Mutations in a nanobody designed against a DUF3617 domain-containing protein

The target was a DUF3617 domain-containing protein from Pseudomonadota, possibly a single domain of it. The site comprised a helical segment, a face of β-strands and nearby loops. All structures were computed, and every statement about binding came from a prediction for the interface, not from a measurement.

Target sequence: MNKKLAALLALTLLGTAHAQSGLKAGLWENRTVRMMVDGKDMTAAMRDAAELRKQQIAKLPPAQRQQAEAALARQGGDPLSRRVCISAEMAARQQPMVPRPPRAECEPPKFKRDGQRTTFELSCTQEGGKLSGKGEIVTTADLITTRLETRSSDGAGQAHTLLAETQMKYLGSDCGGIKPLEAPAQPASAAAATSRSPRKPAPAK

Starting nanobody: DVQLQESGGGLVQAGGSLRLSCAASGSTNRIPLMGWWRQAPGKEREFVARIDLLGDADLADSVKGRFTISIDSAENTLALQMNRLKPEDTAVYYCFALSLFSYWGQGTQVTVSS

Residues were numbered sequentially along each chain, without an antibody numbering scheme. Each round mutated the running best, initially the starting nanobody, and was compared with it.

Round 1. Serine 27 to threonine (CDR1) with arginine 50 to tyrosine (CDR2) gave a much lower predicted affinity. Thr27 hydrogen-bonded to target Gln75. Arg50 had rested against target His160 on the strands, whereas Tyr50 met helical Met42 and Ala45 in a different pose. Neither mutation was kept.

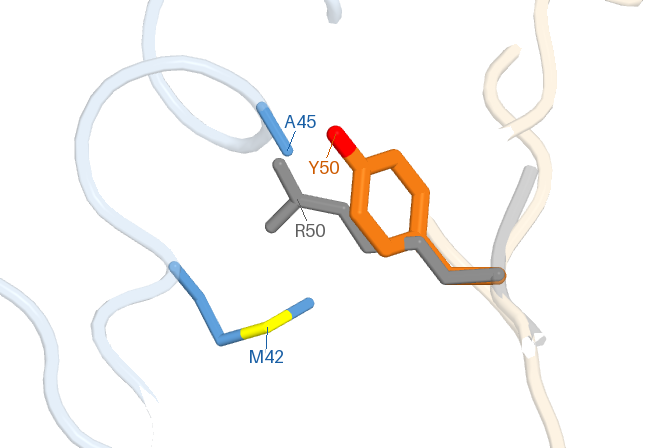
Arginine 50 to tyrosine by target Met42 and Ala45, with the old binder overlaid on the new pose (old side chain gray, new orange, target blue). These views use one predicted model apiece and draw its polar contacts as dashes; the discussion ignores those that don't recur across predictions.

Round 2. Leucine 33 to methionine (CDR1) left predicted affinity about level and was not kept. Both side chains touched target His160, suggesting that either hydrophobic residue could serve.

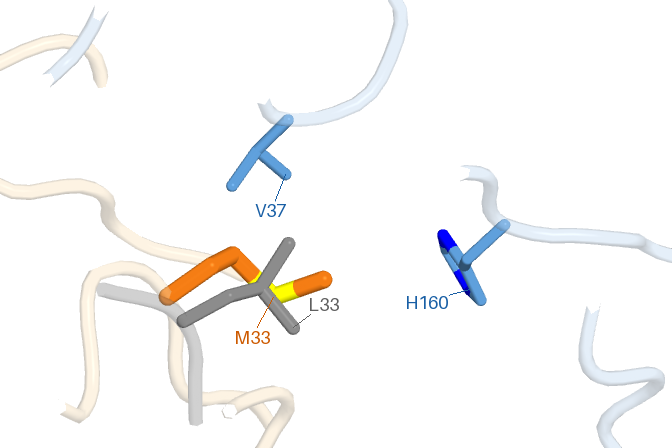
Leucine 33 to methionine, with target Val37 and His160.

Round 3. Tyrosine 103 to isoleucine (CDR3) was computed to be neutral. The ring had lain against target Pro102, while isoleucine only grazed target Arg103, so the ring contact seemed dispensable. The running best stood.

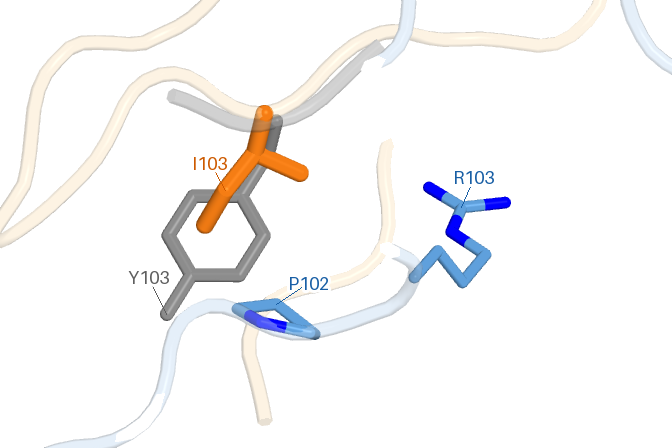
Tyrosine 103 to isoleucine, with target Pro102 and Arg103.

Round 4. With proline 32 to isoleucine (CDR1) and aspartate 52 to tyrosine (CDR2), predicted affinity was essentially unchanged. Ile32 retained target Val37 and Met42 and added Met35 and Met46. Tyr52 gave up the salt bridge to target Lys40 and found no stable partner. Gain and loss may have cancelled, and the pair was dropped.

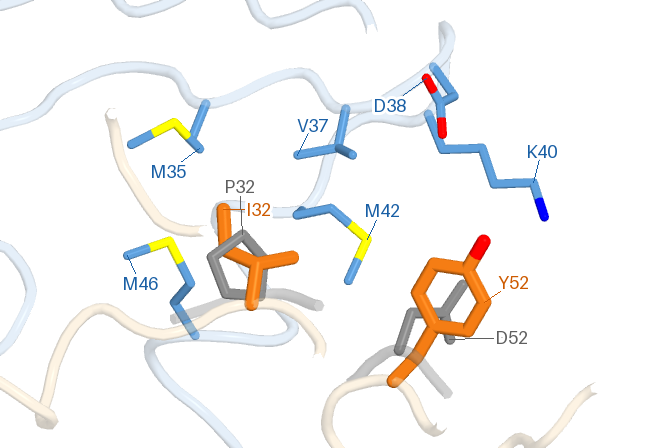
Proline 32 to isoleucine and aspartate 52 to tyrosine, with target Met35, Val37, Lys40, Met42 and Met46.

Round 5. Arginine 30 to glutamine (CDR1) with phenylalanine 101 to lysine (CDR3) made little difference to predicted affinity. Position 30 left target Pro79 and the like-charged Arg82 for Met46. Lys101 lost target Pro99, Arg100 and Leu131 but hydrogen-bonded to the Pro102 backbone, near the positive Arg103. One possible repulsion thus replaced another, and neither mutation was retained.

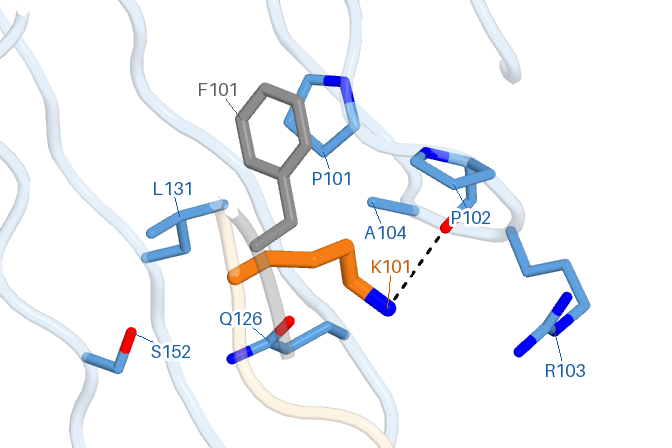
Phenylalanine 101 to lysine, with target Pro101, Pro102, Arg103, Gln126 and Leu131.

Round 6. Arginine 30 to leucine, alone, was also computed to be neutral and was set aside. Leucine exchanged a hydrogen bond to the target Pro79 backbone for nonpolar contact with Met46, Ala49 and Ala50, apparently an even trade.

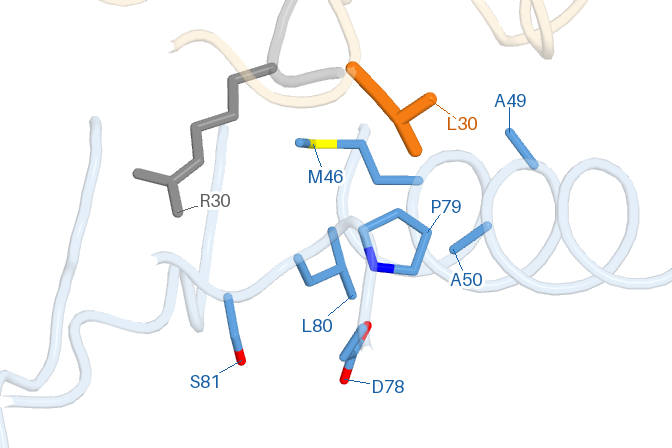
Arginine 30 to leucine, with target Met46, Ala49, Ala50 and Pro79.

Round 7. After serine 27 to proline, predicted affinity held steady, as did the running best. Serine had brushed target Gln75 and proline merely skimmed Arg74 to Gly76, consistent with a peripheral position.

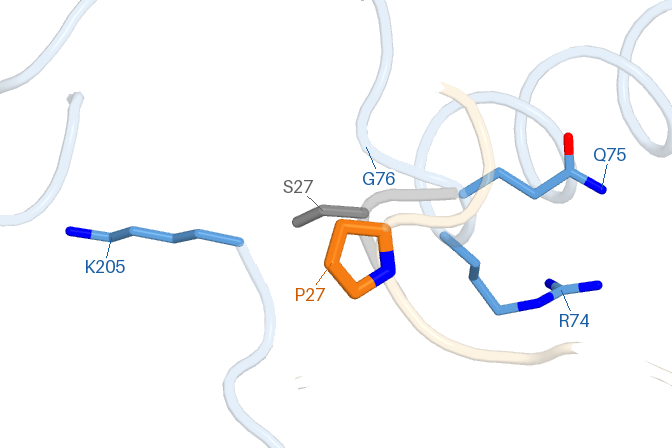
Serine 27 to proline, with target Arg74, Gln75 and Gly76.

Round 8. Arginine 50 to glycine was computed to be unfavorable and was discarded. Contact with target His160 disappeared and the pose shifted, suggesting that the long side chain helped seat the nanobody.

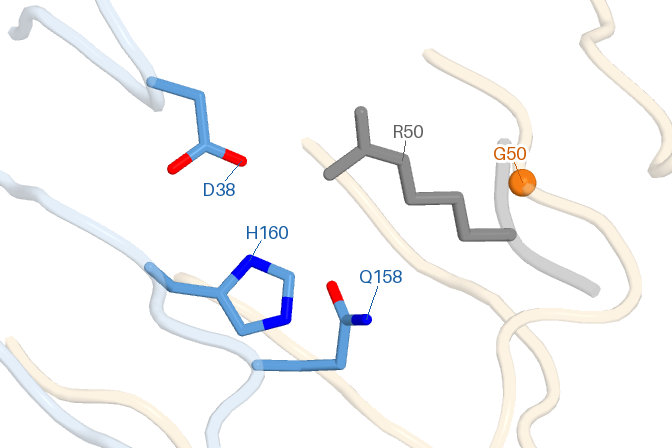
Arginine 50 to glycine, with target Asp38, Gln158 and His160.

Round 9. Predicted affinity rose with leucine 100 to isoleucine (CDR3). Leucine had pressed against target Pro99 and Leu148; isoleucine only lightly touched Met35, Leu148, Thr150 and Leu162. The pose shifted, bringing binder Asn29, Arg30 and Ala74 against target Met46, Ala49 and Leu52, respectively, and moving Arg30 away from target Arg82. The benefit probably came from this reseating more than from local packing. The variant became the running best.

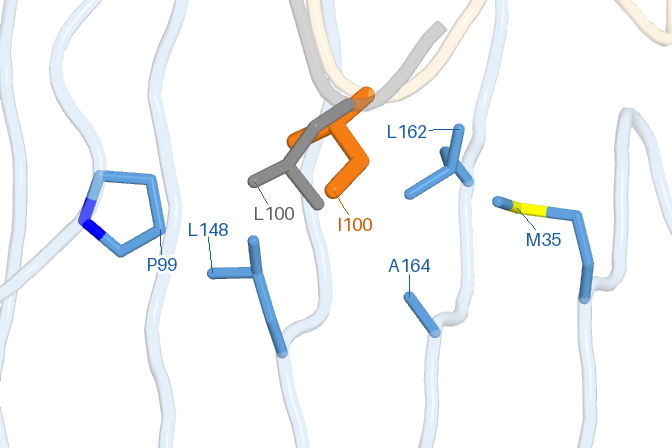
Leucine 100 to isoleucine, with target Met35, Pro99, Leu148 and Leu162.

Round 10. For aspartate 52 to glutamate, predicted affinity was lower. Contacts with target Lys40 and Met42 survived, but the pose shifted, and binder Arg30 left target Ala49 and returned toward Arg82. The longer acid may have disturbed the new seating. Aspartate stayed.

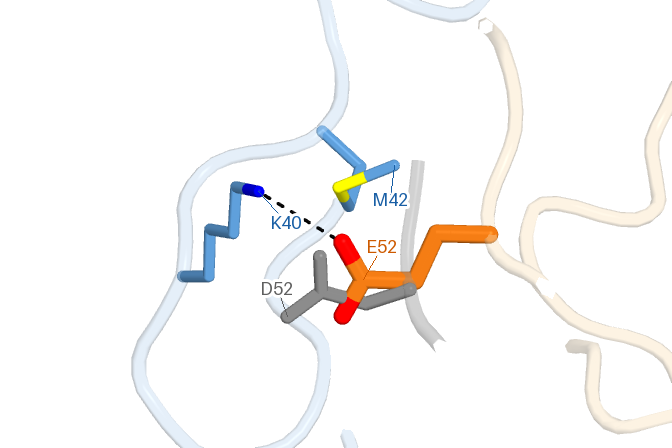
Aspartate 52 to glutamate, with target Lys40 and Met42.

Round 11. Serine 27 to threonine with proline 32 to arginine was computed to be unfavorable and was dropped. Position 27 remained marginal. Arg32 lost target Met42 and brought a charge among Met35, Val37 and Met46, and the pose shifted. That charge was a plausible cause, though it was not tested alone.

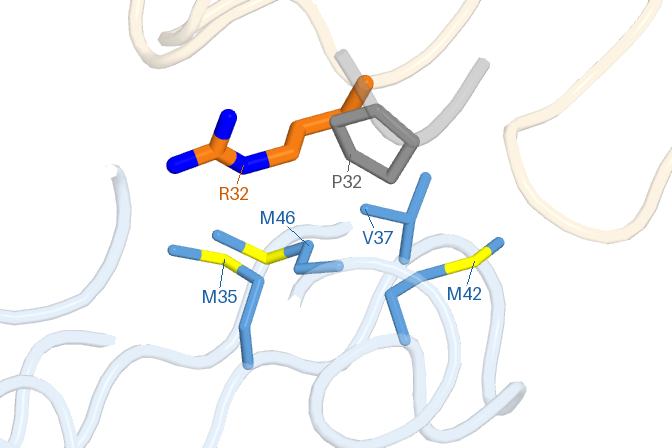
Proline 32 to arginine, with target Met35, Val37, Met42 and Met46.

Round 12. Arginine 30 to proline was computed to be favorable and was carried forward. Arginine had touched target Ala49 near the like-charged Arg53; proline nestled against Met46, Ala49 and Ala50. Leucine had reached the same residues without benefit in round 6, so proline's rigidity, or the setting created by Ile100, may have mattered.

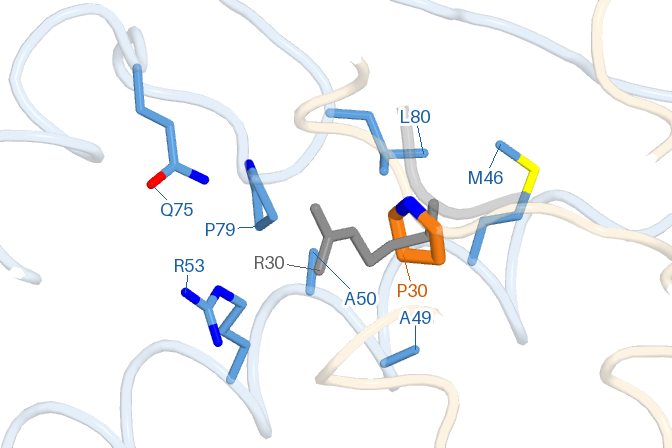
Arginine 30 to proline, with target Met46, Ala49, Ala50 and Arg53.

Round 13. Leucine 33 to methionine, repeated on the new running best, left predicted affinity about the same. Methionine kept target His160 but lost Val37, apparently at little cost. Leucine was retained.

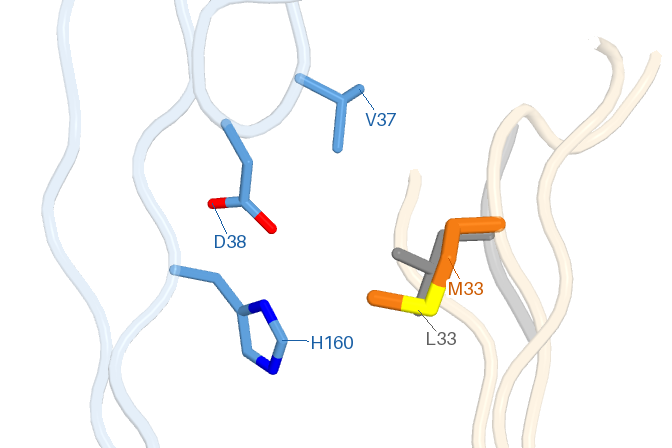
Leucine 33 to methionine, with target Val37, Asp38 and His160.

Round 14. With proline 32 to lysine and serine 102 to glutamine (CDR3), predicted affinity fell sharply. Pro32 had contacted target Val37 and Met42, and Ser102 had hydrogen-bonded to target Ser152. The variant could not be placed reliably, so its contacts offered no explanation, although a positive charge at 32 echoed round 11. Both mutations were discarded.

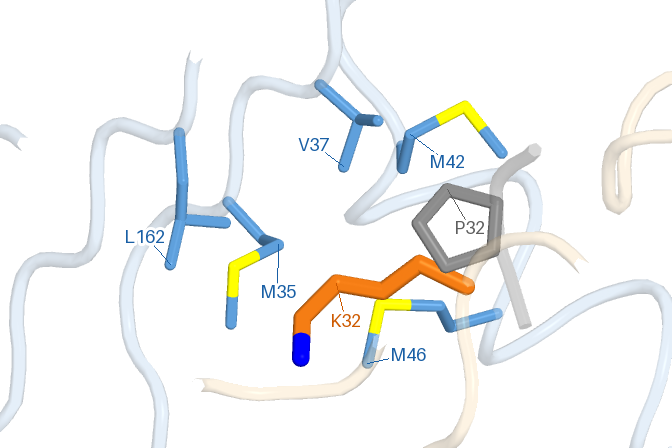
Proline 32 to lysine, with target Met35, Val37, Met42 and Met46.

Round 15. Leucine 53 to asparagine (CDR2) with phenylalanine 101 to leucine was computed to be strongly unfavorable and was not kept. Leu101 preserved all of phenylalanine's partners. Asn53 kept target Met46 but lost Ala45, and binder Pro30 left target Ala49 and Ala50. Polarity at 53 was the likelier cause, although the pairing left this uncertain.

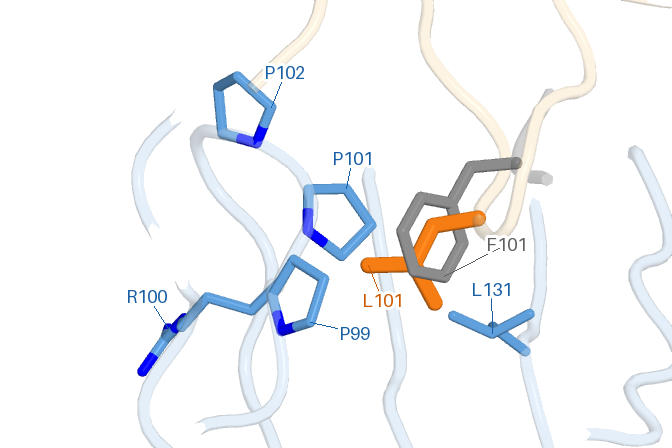
Phenylalanine 101 to leucine, with target Pro99, Arg100, Pro101, Pro102 and Leu131.

Round 16. Arginine 50 to tyrosine, now alone, gave a far lower predicted affinity. The hydrogen bond to target Gln158 was lost, and tyrosine again met Met42 and Ala45 in a different pose. This mutation could therefore have accounted for round 1. Arginine stayed.

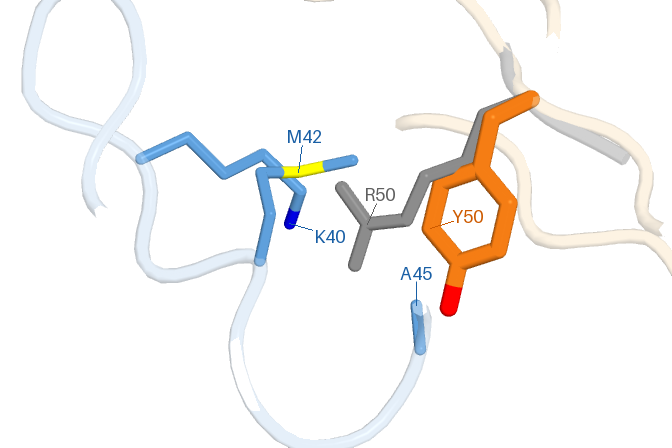
Arginine 50 to tyrosine by target Lys40, Met42 and Ala45, with the old binder overlaid on the new pose.

Round 17. For leucine 53 to isoleucine with serine 102 to lysine, predicted affinity was higher. Ile53 added target Met42 to Ala45 and Met46. Lys102 traded the hydrogen bond to target Ser152 for glancing contacts, including one with the acidic Asp154, and binder Phe101 gained target Pro102. Fuller nonpolar packing or the added charge could have helped, but the two were not separated. Both entered the running best.

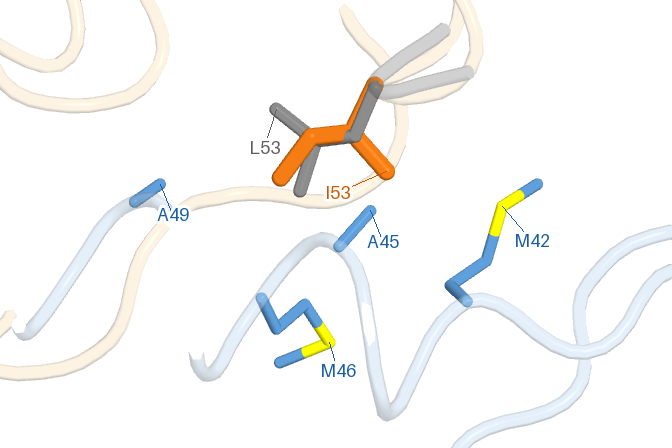
Leucine 53 to isoleucine, with target Met42, Ala45, Met46 and Ala49.

Round 18. Isoleucine 53 to glutamate made predicted affinity fall steeply and was discarded. Glutamate touched the same target Met42, Ala45 and Met46, while binder Pro30 lost target Ala49. Placing a carboxylate against this nonpolar surface probably cost hydration without offering a compensating partner.

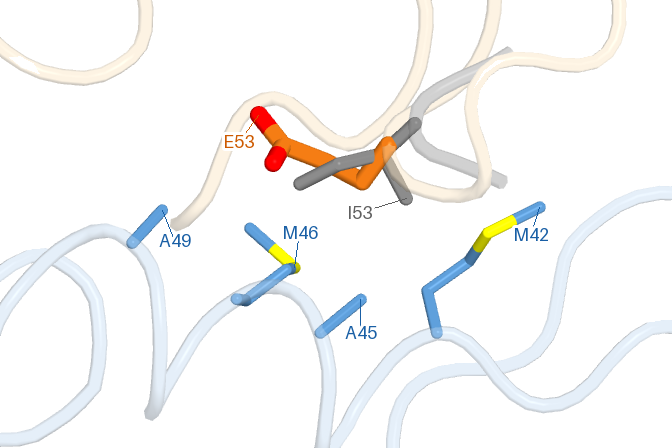
Isoleucine 53 to glutamate, with target Met42, Ala45, Met46 and Ala49.

The best design overall came from round 17 and differed from the start by Pro30, Ile53, Ile100 and Lys102. Its predicted affinity was much higher than the starting nanobody's, and its interface was modelled with confidence.

Final nanobody: DVQLQESGGGLVQAGGSLRLSCAASGSTNPIPLMGWWRQAPGKEREFVARIDILGDADLADSVKGRFTISIDSAENTLALQMNRLKPEDTAVYYCFALSIFKYWGQGTQVTVSS

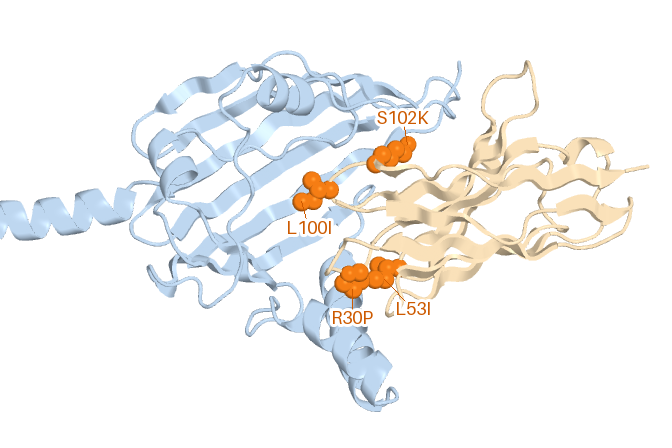
The final complex, with the target pale blue, the binder pale orange and the side chains that differ from the start as orange spheres.

The predictions favored nonpolar side chains against the target's methionine-rich patch and helix: binder Pro30 at Met46, Ala49 and Ala50, Pro32 at Met35, Val37 and Met42, and Ile53 at Met42, Ala45 and Met46. On the strand side they favored binder Arg50, reaching target Gln158 and His160, with a hydrophobic residue at 33. Binder Asp52 and Asp56 paired with target Lys40, although the bridge from 52 was lost without net cost in one double mutant. In CDR3, isoleucine was preferred to leucine at 100, and Phe101 covered the target's proline-rich loop, though it was not shown to be essential. Binder positions 27 and 103 appeared tolerant. The predictions argued against tyrosine or glycine at 50, glutamate at 52 or 53 and, on the weaker evidence of paired mutations, asparagine at 53 or a positive charge at 32.